Mutating a nanobody against a DUF2442 domain-containing protein

The target was a DUF2442 domain-containing protein from Thermoleophilia: MLRVTEVETLDGHRLRVGFNDGVVRDVDCSFLLHGTLGEPLRDPDYFKQARVDEEARTVVWPNGLDPAPELLHGDNEPATPKRSRSTAIQA

The starting nanobody, numbered sequentially along its chain, was: QVQLQESGGGLVQPGGSLRLSCAASGSTSGILSTGWYRQDPGKGRELVALIISSGLTIYAGSVKGRFTISRDNAKNTVYLEMSSLKPEDTAVYYCNAIVARSRRIKLGFWGQGTQVTVSS

Here is the predicted structure of the unmutated complex.
Amino acid sequence: MLRVTEVETLDGHRLRVGFNDGVVRDVDCSFLLHGTLGEPLRDPDYFKQARVDEEARTVVWPNGLDPAPELLHGDNEPATPKRSRSTAIQA
Amino acid sequence: QVQLQESGGGLVQPGGSLRLSCAASGSTSGILSTGWYRQDPGKGRELVALIISSGLTIYAGSVKGRFTISRDNAKNTVYLEMSSLKPEDTAVYYCNAIVARSRRIKLGFWGQGTQVTVSS
């Protein structure tokens, strides 16, 4: 089961997110900035209050917004958490 | 179940002031945030101001410096003090509360809306 283990806020509505599969990804959260739960994220002081919820194992904001780990991991589909398999091919 | 009752809307001249109230009743424990949203015809609701349980307040850029959100916990009521009102502030204003029922269950509740009209 994919889970978020770490989060750090970055500039420009971005997060650095660590996952239980060892992936670390810088996520552009622009896709979250709409709707009742997402519009507050436009405020940088609020955005930086992202934290990992130990029970939900994902990023949560104080108003309860908790995007699925899969959305943070990559583009609406589970990212394959691969070491670059092409490292053996390149060169 | 949470019920939200807005009041305080009305007609006001440009430059005027209004105070909106959102009184919460019912199962009000666990409120994470209470806020005001407004809606123009044909558009979605947009955030105006939010107060979260910690007391942090968030404002839309278009209202910063003119609107103030506050909370009276004894009355379970959130207020929006609107000053320096402009015609573009004309909208139906809705109160929203997000309530945690458990660590994983969050429910959103809406009031029925109150009309604010800014016109000479």

All structures and outcomes described here were predicted by computation, and none was tested in an experiment.

Step 1. L50I/L56I changed two leucines in the binder's CDR2: L50 lay against target P40, and L56 against target Y46. Relative to the starting design, predicted binding deteriorated, and the pair was dropped. The variant could not be placed on the target with confidence, so no contacts explained the loss. Isoleucine branches closer to the backbone than leucine, which may have fitted poorly at one position or both.

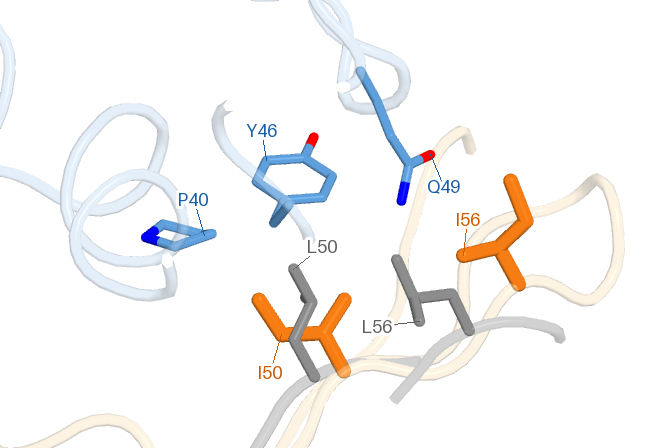
L50I and L56I beside target P40, Y46 and Q49, with old side chains gray, new ones orange and target residues blue. Only one of the repeated predictions is pictured each time, with dashes for its possible hydrogen bonds; the text goes by what most predictions agree on, which may be fewer bonds.

Step 2. G108D added an acidic side chain in CDR3, where the glycine had no consistent contact with the target. The mutation probably left the modelled binder holding on about as tightly, and it was not kept. D108 hydrogen-bonded to target T36, which binder I98 now also touched, but the backbone of binder L47 lost its hydrogen bond to target E39. Gains and losses may have cancelled.

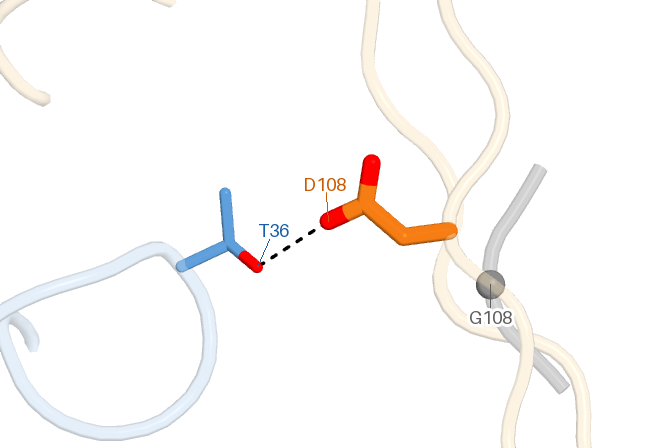
G108D beside target T36.

Step 3. L32F/I58F put aromatic rings in place of CDR1 L32, which touched target N63, and CDR2 I58, which touched target D43 and Y46. With this pair, predicted binding weakened, and the starting design stayed. No reliable binding pose emerged. One of the rings may have been too bulky, but neither could be singled out.

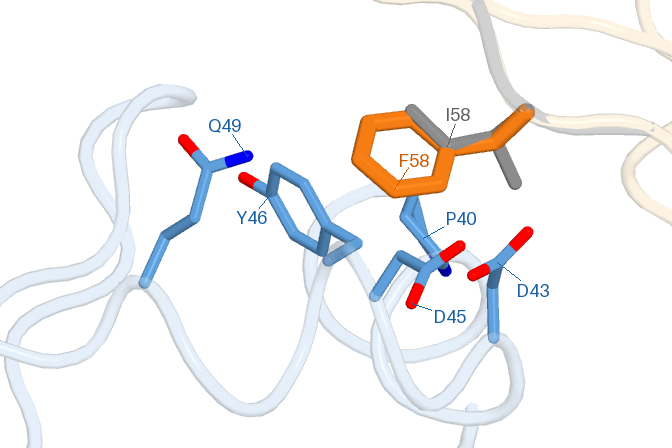
I58F, laid onto the earlier design's pose, near target P40, D43 and Y46.

Step 4. I52V/G108D shortened CDR2 I52, which rested on target Y46 and P62, and again replaced the uninvolved G108. Compared with the starting design, computed binding improved, making this the best design so far. V52 kept only the P62 contact. Binder D108 hydrogen-bonded to target T36 and binder I98 leaned on it, while binder Y37 lost its hydrogen bond to the T36 backbone. Since G108D alone had been neutral, the gain seemed to need the smaller valine, by itself or together with the aspartate.

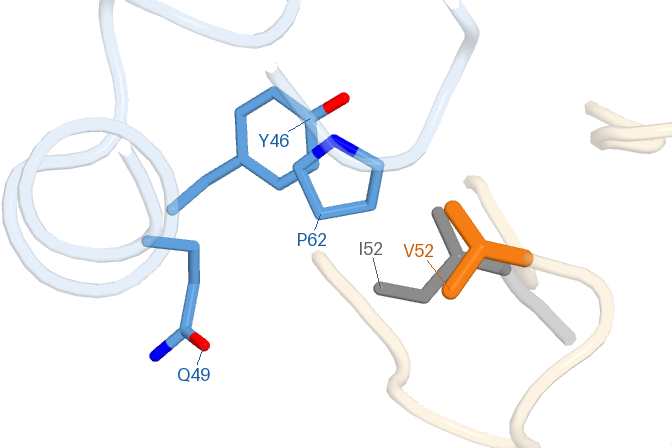
I52V beside target Y46, Q49 and P62.

Step 5. I98M replaced the CDR3 isoleucine that sat against target T36 and L37. The binder was predicted to hold the target less tightly, so I98 stayed. M98 touched L37 but not T36, although binder Y37 regained its hydrogen bond to the T36 backbone. A compact, branched side chain probably covered this target loop better than a flexible, linear one.

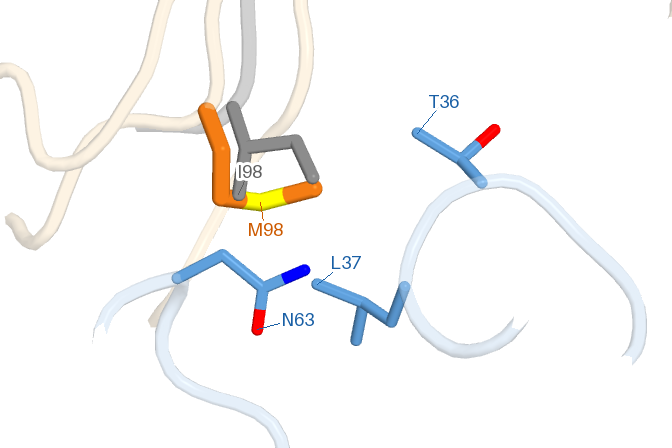
I98M beside target T36, L37 and N63.

Step 6. L56F enlarged the CDR2 leucine that by now touched target Y46 and Q49. With L56F, modelled binding improved, and the mutation was carried forward. F56 kept both contacts and reached target D45, while binder I58 gained a contact with target P40. The broad, flat ring likely covered more of this helical patch than leucine could.

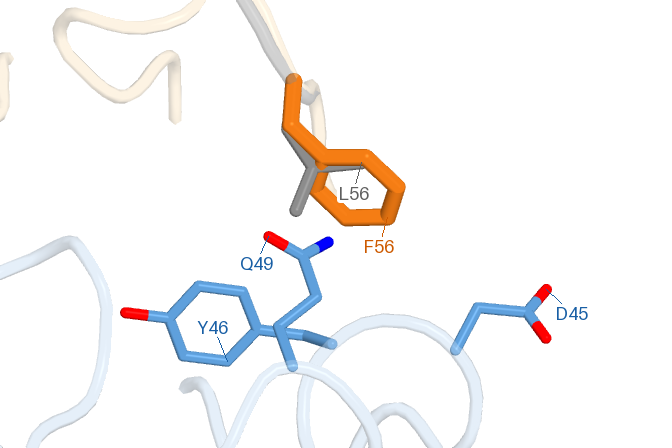
L56F, with the old binder laid onto the new pose, beside target D45, Y46 and Q49.

Step 7. L50I, this time alone, changed the binder leucine lying on target P40. Relative to the best design so far, predicted binding improved, and I50 was kept. It still lay on P40, and binder D108 now packed against target T36 as well as hydrogen-bonding to it. Isoleucine may have matched the proline ring better, though the contacts did not show how. This cast suspicion on L56I in step 1, albeit in a different background.

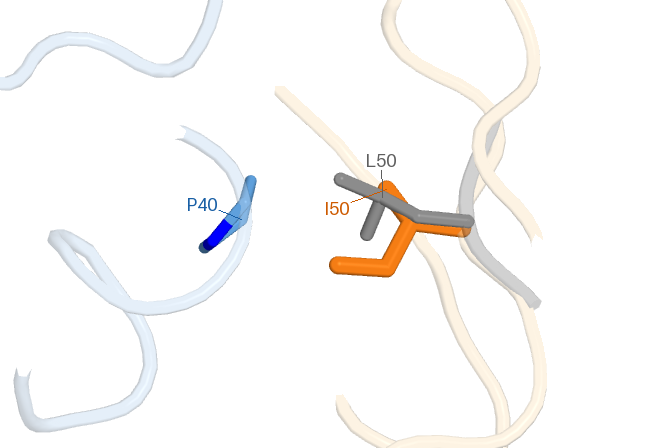
L50I beside target P40.

Step 8. L32R exchanged the CDR1 leucine touching target N63 for a long, positively charged residue. In the prediction, this probably left the binder attached about as tightly, and L32 stayed. R32 kept the N63 contact and added a hydrogen bond to the backbone of target P62. That bond may only have repaid the cost of ordering the arginine and stripping water from it.

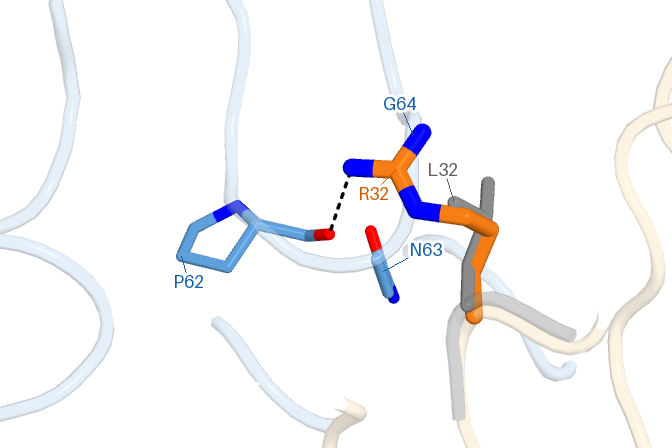
L32R beside target P62, N63 and G64.

Step 9. F56L/R104D removed the binder's ring from target D45, Y46 and Q49, and reversed the charge of CDR3 R104, which only grazed target D66. With both mutations, computed binding weakened sharply, and they were discarded. L56 no longer reached D45 and binder I58 lost target P40, although binder V52 gained target N63. D104 merely brushed target R85, S86 and T87. Undoing step 6 probably hurt, and an acid near D66 may have added repulsion, but the shares could not be separated.

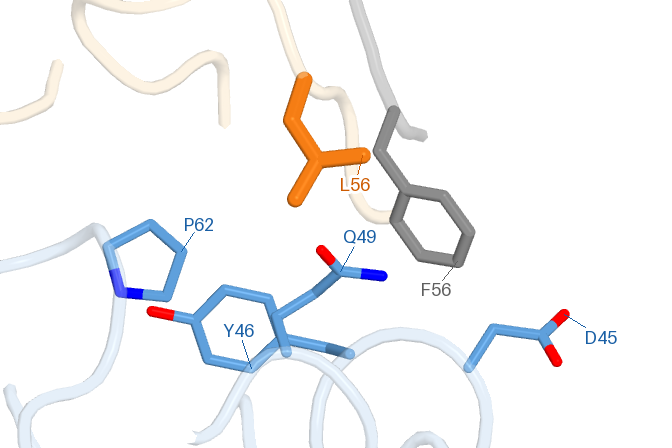
F56L beside target D45, Y46, Q49 and P62.

Step 10. I50L/I98M changed two binder isoleucines, the first on target P40 and the second on target T36 and L37. Against the best design so far, predicted binding deteriorated greatly, and neither mutation was kept. L50 still touched P40, but M98 and binder D108 both let go of T36, and binder K106 lost its hydrogen bond to the backbone of target G64. New contacts from binder S33, Y37 and L47 apparently did not compensate. Steps 5 and 7 suggested that both mutations contributed.

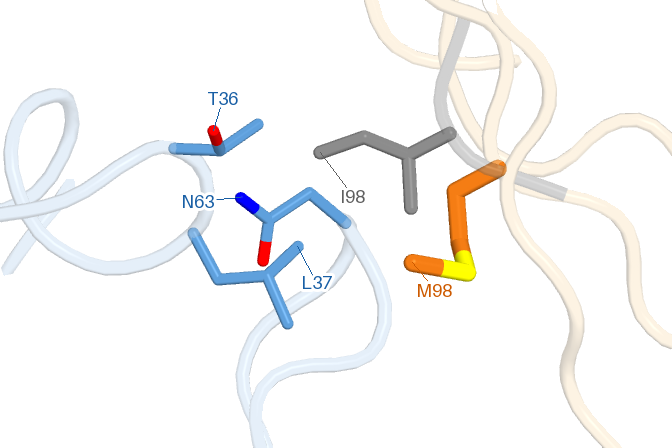
I98M near target T36, L37 and N63.

Step 11. F56I put a branched aliphatic residue where the binder's ring spanned target D45, Y46 and Q49. The mutation was expected to leave the binder holding the target far less tightly, so F56 stayed. I56 touched target Y46 and P62 but neither D45 nor Q49. Elsewhere, binder V52 reached target N63, and binder K64 formed a salt bridge with target D43. Hydrophobicity alone seemed insufficient at position 56, where the ring's shape and reach probably mattered.

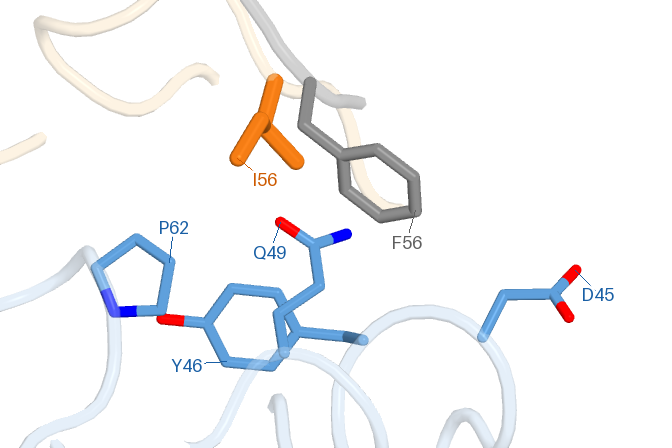
F56I beside target D45, Y46, Q49 and P62.

Step 12. S54N/R103I changed CDR2 S54, which had no lasting target contact, and CDR3 R103, which lay against target E55. With this pair, predicted binding improved, and both mutations joined the best design so far. N54 hydrogen-bonded to target Q49 and touched target P62, while I103 covered target A56 as well as E55. The longer amide plausibly bridged a gap that serine could not, and isoleucine may have suited the alanine's methyl group, but neither was tested alone.

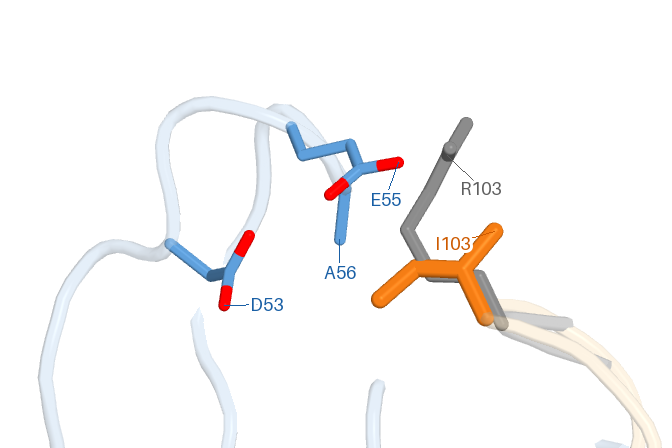
R103I beside target D53, E55 and A56.

Step 13. S33T/F56G added a methyl group to CDR1 S33, which scarcely met target N63, and removed the binder's ring from target D45 and Y46. Relative to the best design so far, modelled binding deteriorated severely, and the pair was set aside. The complex was too uncertain for contacts to be read. Loss of the ring was a likely cause, given step 11, though a cost from T33 remained possible.

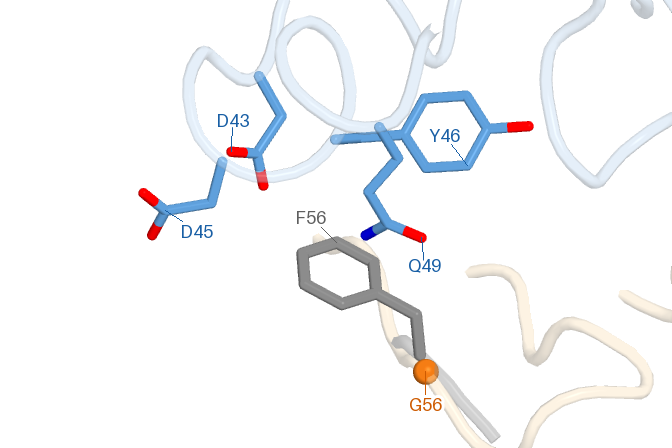
F56G beside target D43, D45, Y46 and Q49.

Step 14. V52Y/I98W placed large aromatics at binder V52, which then touched target Y46 and P62, and binder I98, which touched target T36 and L37. The pair probably left the computed complex much less tightly bound, and it was rejected. No dependable pose was found. Crowding at these already packed positions was a reasonable guess, but it could not be pinned on either mutation.

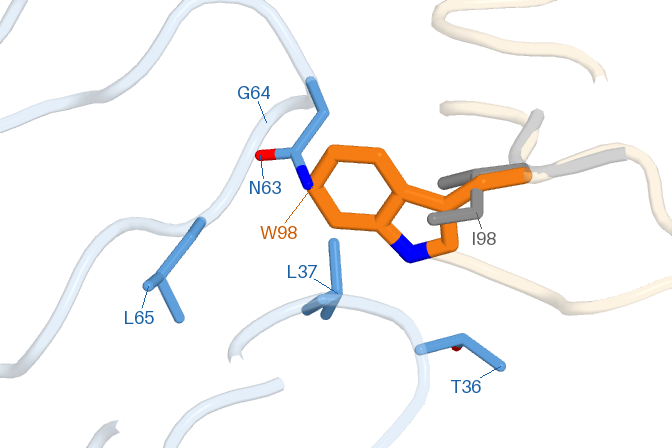
I98W, laid onto the earlier design's pose, near target T36, L37 and N63.

Step 15. K106S shortened the CDR3 lysine that lay on target G64, hydrogen-bonded to its backbone and formed a salt bridge with target D66. With K106S, predicted binding weakened greatly, so the lysine was retained. S106 made none of these interactions and only skimmed target L37. This acidic target loop appeared to call for a side chain with both length and positive charge.

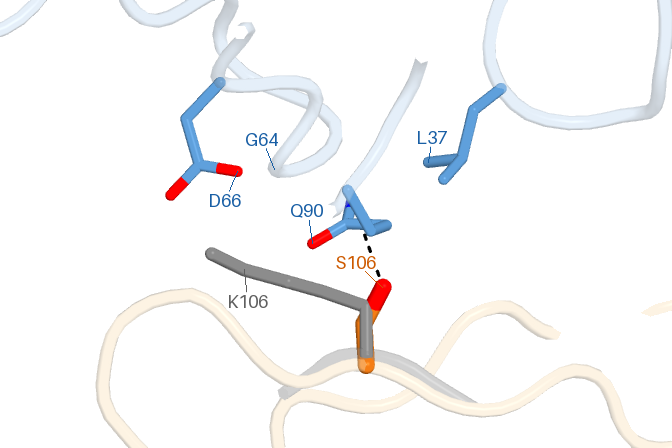
K106S beside target L37, G64 and D66.

Step 16. F56G, on its own, removed the binder side chain resting on target D45 and Y46. Compared with the best design so far, computed binding deteriorated steeply, and the mutation was dropped. G56 made no stable contact, binder N54 lost target Q49 and P62, and binder I58 lost target P40. The ring therefore seemed to hold its CDR2 neighbours against the target too, and its removal could have been enough to account for step 13.

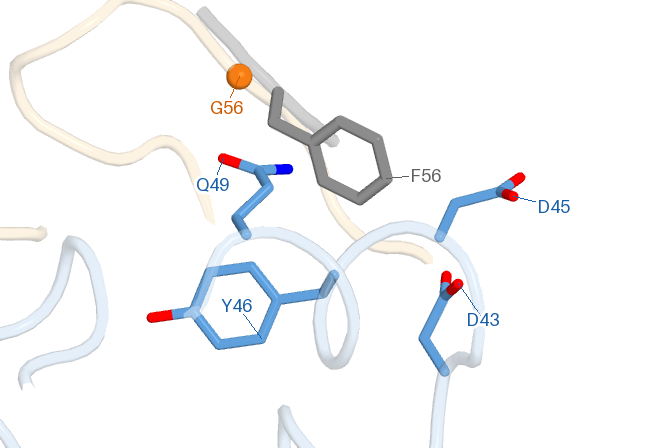
F56G near target D43, D45, Y46 and Q49.

The best design overall came from step 12 and carried L50I/I52V/S54N/L56F/R103I/G108D. It was predicted to bind far better than the starting nanobody, with a confidently modelled interface. Its sequence was: QVQLQESGGGLVQPGGSLRLSCAASGSTSGILSTGWYRQDPGKGRELVAIIVSNGFTIYAGSVKGRFTISRDNAKNTVYLEMSSLKPEDTAVYYCNAIVARSIRIKLDFWGQGTQVTVSS

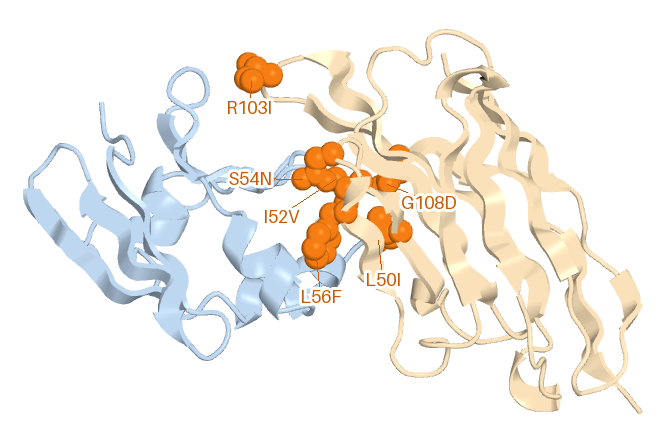
The whole final complex, with the target pale blue, the binder pale orange and the side chains that differ from the start as orange spheres.

On the target surface formed by P40, D45, Y46 and P62, the predictions favored a closely fitted, largely hydrophobic CDR2: phenylalanine at 56, isoleucine at 50 and a small valine at 52, alongside the original I58. In CDR3 they favored a branched I98 against target T36 and L37, and a long, positive K106 at target G64 and D66. Binder N54 and I103 helped as a pair, while D108, which joined framework Y37 and W110 around target T36, brought no gain alone. An extra hydrogen bond from binder position 32 brought none either.

The predictions disfavored replacing the binder's ring at 56 with an aliphatic residue or glycine, putting methionine at 98, or shortening K106 to serine. They also disfavored paired aromatics at 32 and 58 or at 52 and 98, so added bulk was best reserved for position 56, where a ring could spread across the target's helical patch.